Designing a nanobody against a Methylobacterium DUF6894 protein

The starting design was a 120-residue nanobody (VHH) modelled against a DUF6894 domain-containing protein from Methylobacterium. All the structures and outcomes described here were computed, and none was measured in an experiment.

Target sequence, possibly one domain of the full protein: MTRFFFDVCSENERISDLEGSFCGNVGLAYREARQMISQMLSAPNETGFDWTAWWVEVMYPDRTTVFRVPFTMASAAG

Starting nanobody: EVQLVESGGGLVQPGGSLTLSCAASGSISEFVLMAWYRQAPGKKRELVAEIKRSGSTKYMDSVKGRFTISRDNAKNSVYLQMNSLRAEDTAVYYCAALVVILRPGIDEHWGQGTLVTVSS

The predicted pose of the binder on its target:
Amino acid sequence: MTRFFFDVCSENERISDLEGSFCGNVGLAYREARQMISQMLSAPNETGFDWTAWWVEVMYPDRTTVFRVPFTMASAAG
Amino acid sequence: EVQLVESGGGLVQPGGSLTLSCAASGSISEFVLMAWYRQAPGKKRELVAEIKRSGSTKYMDSVKGRFTISRDNAKNSVYLQMNSLRAEDTAVYYCAALVVILRPGIDEHWGQGTLVTVSS
């Protein structure tokens, strides 16, 4: 079990995950990131906000990046 | 808790100008995007102009070159300068602001609208 942090980012924006989530491994952290994106894409969006240039940045507790999941790539699996 | 209040609408002759204001009750620096929308009777609400936190702007084609969106973080306000107004610009104009939040994703805030009438 490792605590991973899931920041929501774009080129000029970063919304920091201050709590983090425990995941058994990197593969499970990837699934968590994809599920997070799926939930965020499903939220009401009256303005038609464009997620195209956004990603989830998955990090270790020391804030080093493990990987990034683009919102566009996560939606393609659906 | 965040409230957006539009002002500056009114009756104006074709070719005239108006400045719309949108004052926020909290800091606008937290919004990733602020925008103006408009809705004419019997039509769908349409995006007029948007401004991102970065300062990047986008306009609908029919207002490009006539309208300018701007923000003033010190006054917690967003503005729409409307020049060379036409009858087809007649609509209720709404201010909107977005914050990205972790789960469930987006929190959208809308004003109550301000009427702009372009008529002789």

Numbering runs sequentially along each chain and follows no antibody scheme. The nanobody made most of its contacts through CDR3. Its Leu98, Val100, Leu102 and Ile106 lay across a largely hydrophobic target surface that included Val8, Ile15, Met36, Phe49, Trp51 and Trp54. Nearby, the target loop from Asn45 to Thr47 met binder Glu108 and the framework residues Tyr37, Arg45 and Trp110. Binder Val32 in CDR1 rested against target Glu13 and Phe49, while binder Arg53 and Arg103 formed salt bridges with target Glu13 and Glu32, respectively.

Each design was made from, and compared with, the current lead, meaning the best design up to that point.

1. Leu98Phe changed a CDR3 leucine that sat against target Thr47 and Phe49. The design ranked worse than the starting nanobody, which remained the current lead. It had no reliable pose, so the new contacts were unknown. Aromatic rings can pair well, but phenylalanine may have been too bulky for the space beside target Phe49.

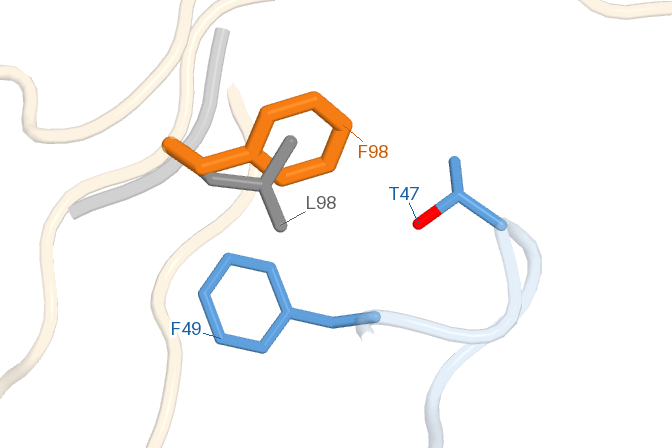
Leu98Phe beside target Thr47 and Phe49, with the old side chain in gray, the new one in orange and target residues in blue. Only one of the repeated predictions is pictured each time, with dashes for its possible hydrogen bonds; a bond that most other predictions lack is treated as absent in the text.

2. Ala96Arg replaced a small residue at the base of CDR3 that only grazed target Thr47. The mutation was computed to be unfavorable and was dropped. The nanobody could not be placed with confidence. Although target Glu46 offered a negative charge nearby, a long, charged side chain may have been hard to accommodate where only a methyl group had been.

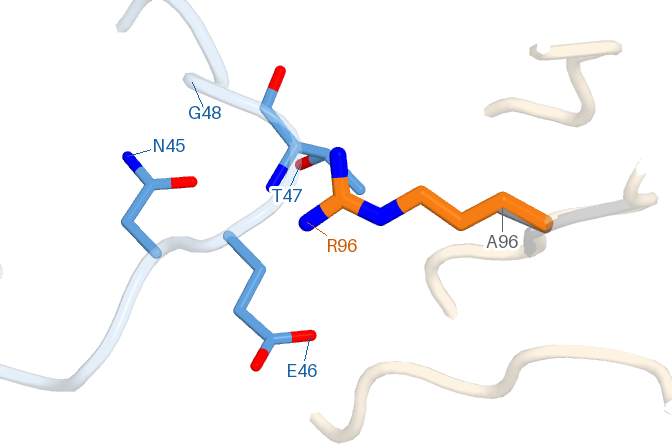
Ala96Arg overlaid on the earlier design's pose, with target Asn45, Glu46, Thr47 and Gly48.

3. Arg103His altered the CDR3 arginine that formed a salt bridge with target Glu32 and leaned on Met36, both helical residues. This design was inferior by the score, and its binding geometry was uncertain. Histidine is shorter than arginine and mostly uncharged at neutral pH, so it probably could not maintain the pairing with the glutamate.

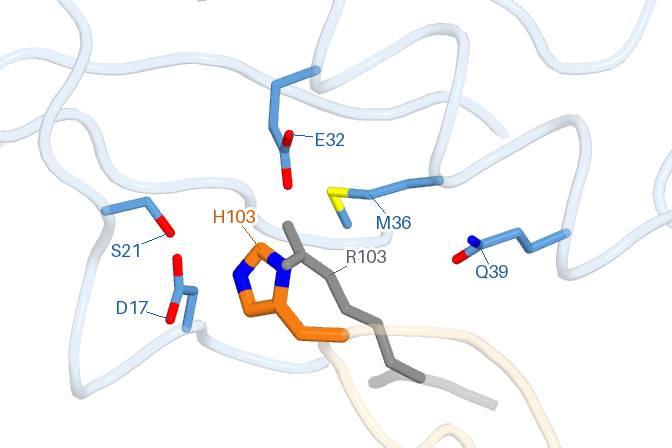
Arg103His with target Asp17, Ser21, Glu32, Met36 and Gln39.

4. Val100Met acted on the CDR3 valine nestled among target Ile15, Phe49, Trp51 and Trp54. It was predicted to impair binding, so valine stayed. No dependable arrangement of the complex emerged. Methionine is also hydrophobic, which suggested a problem of shape: a compact, branched side chain may have suited this aromatic cluster better than a long, flexible one.

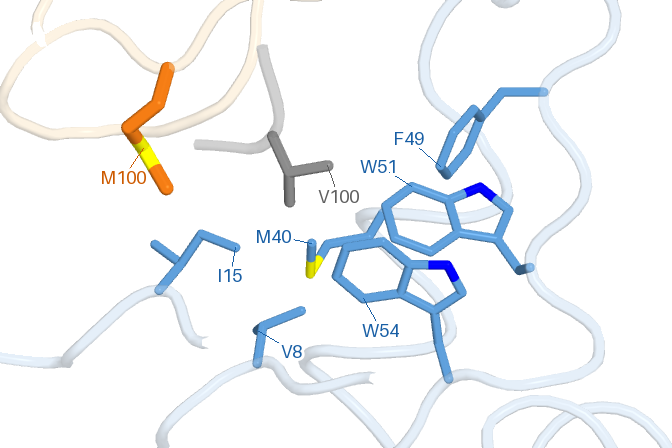
Val100Met superimposed on the earlier pose, among target Val8, Ile15, Met40, Phe49, Trp51 and Trp54.

5. Gly105Asp added an acidic side chain to a CDR3 position in faint contact with target Met40 and Trp51. The result ranked worse than the current lead, and the model did not settle on a pose. There may have been little room for a side chain here, or the loop may have needed a backbone conformation that glycine adopts most easily.

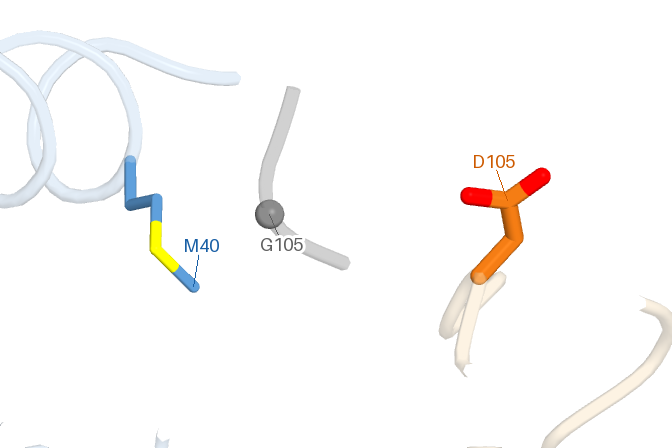
Gly105Asp placed on the earlier pose, next to target Met40.

6. Glu108Gln neutralized a CDR3 residue that lay along target Asn45, Glu46 and Thr47. The glutamate hydrogen-bonded to the backbone of the latter two and to the Thr47 side chain, but it also sat near the negative charge of Glu46. The swap was computed to be unfavorable, and no trustworthy contacts could be assigned. A carboxylate accepts hydrogen bonds through both oxygens, whereas an amide replaces one with a donor. Disturbing that network plausibly cost more than removing the repulsion saved.

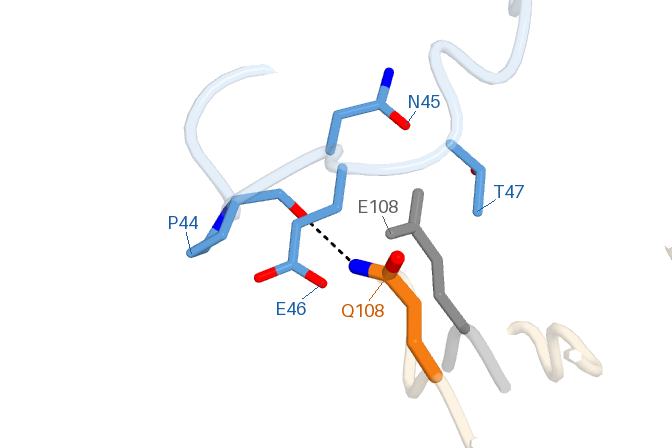
Glu108Gln alongside target Pro44, Asn45, Glu46 and Thr47.

7. Gly105Gln put a neutral, polar side chain on the binder glycine that skimmed target Met40 and Trp51. By the score, it was inferior to the current lead. Its placement on the target was unresolved. Since glutamine carries no charge, the earlier aspartate result was unlikely to reflect charge alone.

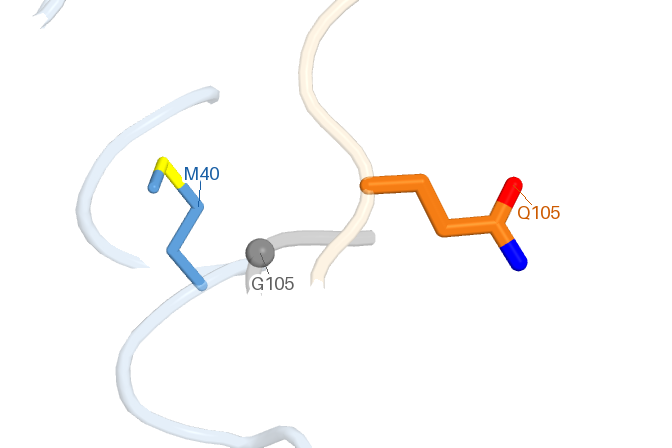
Gly105Gln near target Met40.

8. Leu102Lys exchanged the CDR3 leucine that contacted target Val8, Ile15, Asp17 and Met36. The design ranked worse and yielded no convincing complex. Lysine could in principle pair with target Asp17, but the other neighbors were hydrophobic. Moving a charge out of water and into that patch, while giving up leucine's packing, was probably a poor trade.

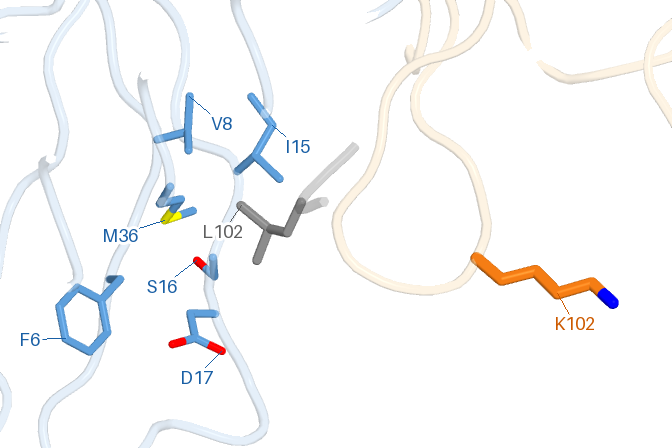
Leu102Lys overlaid on the earlier pose, with target Phe6, Val8, Ile15, Ser16, Asp17 and Met36.

9. Glu108Asn both shortened and neutralized the binder glutamate that hydrogen-bonded to target Glu46 and Thr47. This mutation was predicted to impair binding, and glutamate was kept. The pose was too uncertain to interpret. Asparagine presumably shared the drawback of glutamine's amide, with less reach toward the target loop as well.

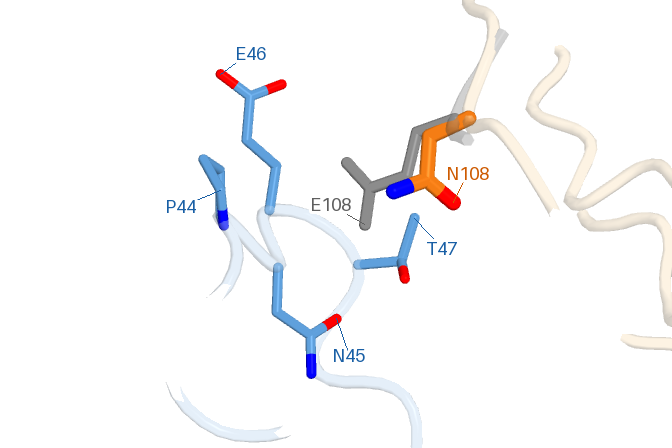
Glu108Asn set onto the earlier pose, beside the target loop from Pro44 to Thr47.

10. Gly105Leu introduced a hydrophobic residue where the binder glycine lightly brushed target Met40 and Trp51. It came out inferior by the score, with no well-defined position on the target. Leucine was a reasonable chemical match for those neighbors, so the result pointed toward crowding or backbone geometry more than polarity.

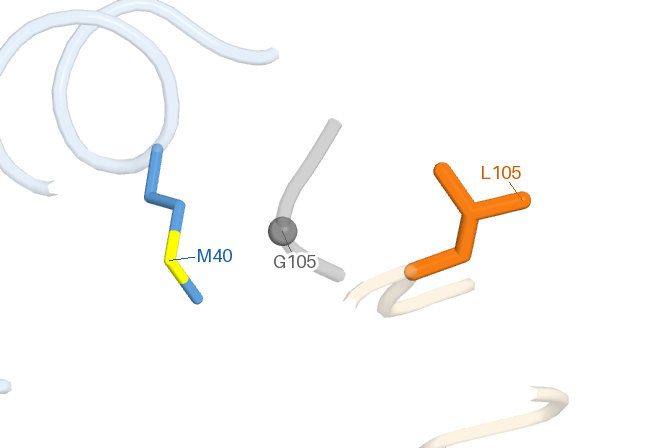
Gly105Leu superimposed on the earlier pose, with target Met40.

11. Gly105Ile placed a beta-branched side chain at the same CDR3 position, on the fringe of target Met40 and Trp51. The change was computed to be unfavorable, and its contacts could not be established. Branching close to the backbone restricts the conformations a residue can take, which would be costly if the loop relied on glycine's freedom.

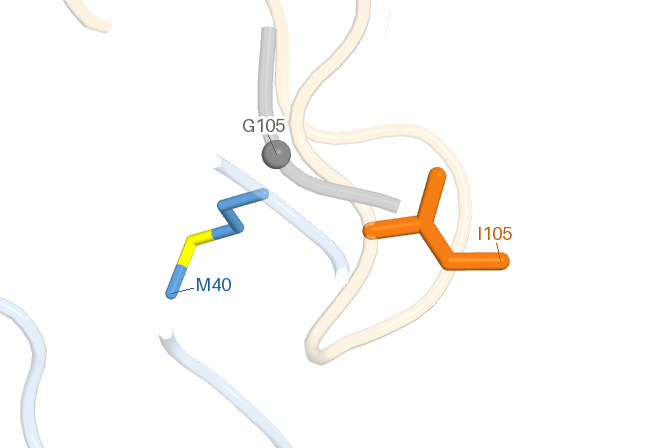
Gly105Ile beside target Met40.

12. Arg53His changed the CDR2 arginine that rested on Glu13, in a target strand, and formed a salt bridge with it. The design ranked worse, leaving the starting nanobody as the current lead. No reliable binding mode was found. As at binder position 103, histidine likely lacked the length and steady positive charge to engage a target glutamate.

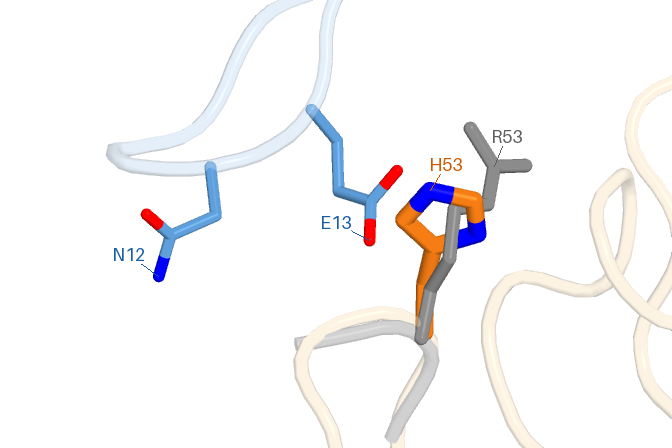
Arg53His laid over the earlier pose, with target Asn12 and Glu13.

13. Pro104Thr replaced a CDR3 proline that made only glancing contact with target Gln39, Met40 and Ala43. This design was far superior by the score and became the current lead. Threonine touched the same residues just as lightly, so the contacts did not explain the gain. Proline constrains the backbone and has no amide hydrogen, and removing it may have let the loop seat its neighboring residues more comfortably.

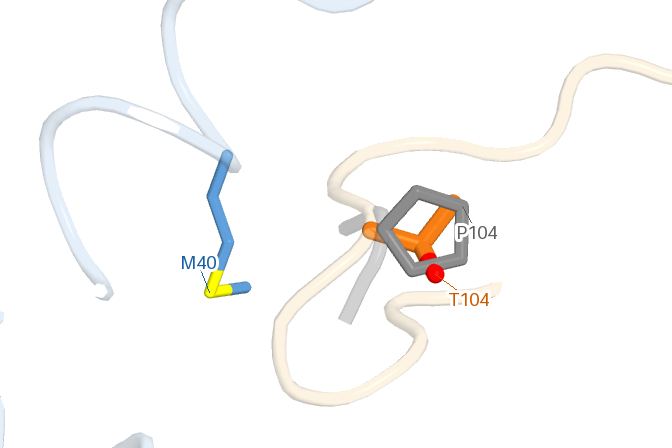
Pro104Thr next to target Met40.

14. Ile106Leu, made on the lead carrying Thr104, altered a CDR3 residue lying against target Phe49 and Trp51. It was predicted to improve binding and was carried forward. Leucine kept both aromatic contacts and also reached target Asn45. The two side chains are the same size, so moving the branch one carbon farther from the backbone probably gave a closer fit to this surface.

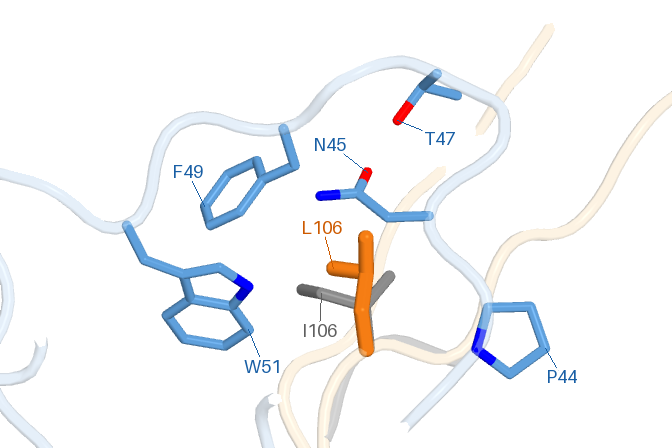
Ile106Leu among target Pro44, Asn45, Thr47, Phe49 and Trp51.

15. Gly105His changed the binder glycine, now flanked by Thr104 and Leu106, that made marginal contact with target Met40, Ala43 and Trp51. The design ranked far worse than the current lead and was discarded. It could not be positioned with any certainty. Acidic, polar, aliphatic and aromatic replacements had all lost to glycine, suggesting that its small size or flexibility mattered even with new neighbors.

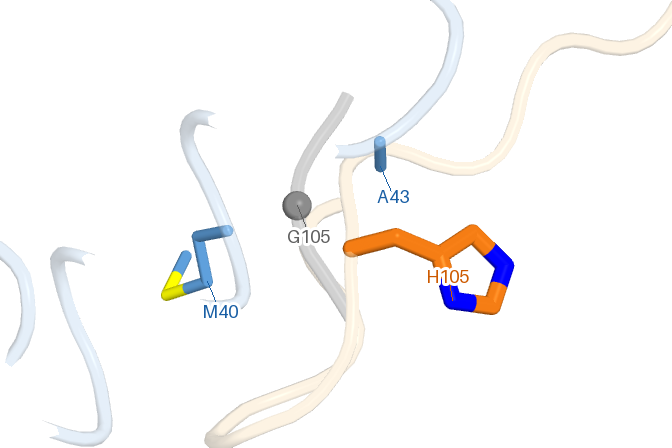
Gly105His with target Met40 and Ala43.

16. Glu108Asp kept the charge but removed one methylene from the binder residue that lay along target Asn45 to Thr47 and hydrogen-bonded to that loop. It was computed to be strongly unfavorable, and the lead was unchanged. Aspartate lost the packing and the hydrogen bonds yet remained near the like charge of target Glu46. That target residue also lost its salt bridge with binder Arg45 and a hydrogen bond that binder Trp110 had made in the lead. Together with the amide variants, this suggested that the position needed both a carboxylate and glutamate's reach.

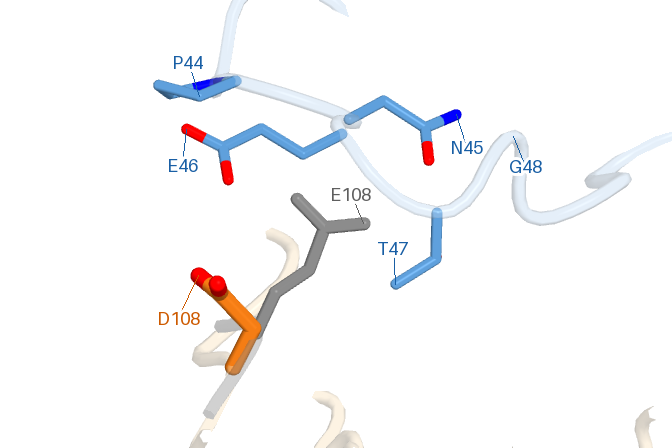
Glu108Asp beside the target loop from Pro44 to Gly48.

17. Leu98Val shortened the CDR3 side chain that rested on target Thr47 and Phe49. The design ranked better than the current lead and replaced it. Valine retained both contacts, and binder Val100 regained packing against target Phe49, which had been present at the start but absent from the preceding lead. Given that the larger phenylalanine had ranked worse, a smaller residue here may have let CDR3 settle more closely around the target ring.

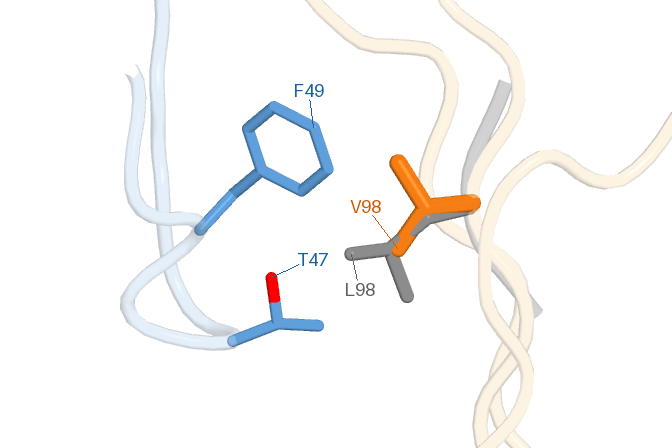
Leu98Val with target Thr47 and Phe49.

The best design overall was Leu98Val + Pro104Thr + Ile106Leu, which ranked far better than the starting nanobody and had a confidently predicted interface.

Final nanobody: EVQLVESGGGLVQPGGSLTLSCAASGSISEFVLMAWYRQAPGKKRELVAEIKRSGSTKYMDSVKGRFTISRDNAKNSVYLQMNSLRAEDTAVYYCAAVVVILRTGLDEHWGQGTLVTVSS

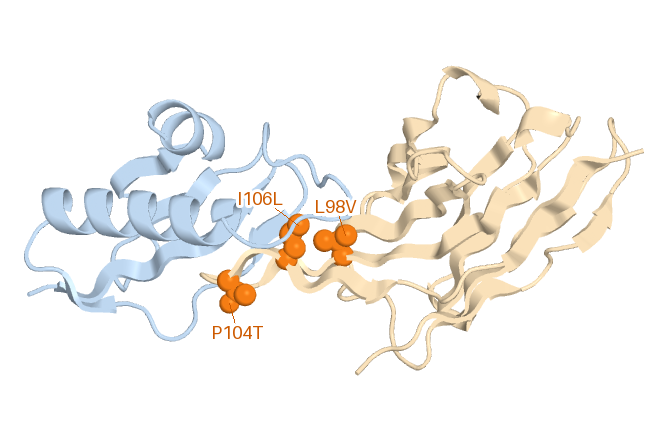
The whole final complex, with the target in pale blue, the binder in pale orange and the side chains that differ from the start as orange spheres.

Against this target, the predictions favored a CDR3 with closely fitted aliphatic side chains. Binder Val98, Val100 and Leu106 gathered around target Phe49, joined by Val32 and Leu33 from CDR1, with Val100 and Leu106 also covering target Trp51. Binder Leu102 occupied the patch formed by target Val8, Ile15 and Met36. Within the loop, threonine was much preferred to proline at position 104, and glycine to everything tried at 105, probably for reasons of loop shape or space, since neither made much direct contact.

Around that core, the predictions favored long, charged side chains: binder Arg53 for target Glu13, binder Arg103 for target Glu32 and Ser21, and binder Glu108 for hydrogen bonds to target Glu46 and Thr47. Framework Tyr37 and Trp110 also held that target loop, although neither was varied. The changes they argued against were extra bulk at binder positions 96, 98 and 100, lysine at 102, a side chain at 105, histidine in place of Arg53 or Arg103, and shortening or neutralizing Glu108, even though it sat beside a like charge.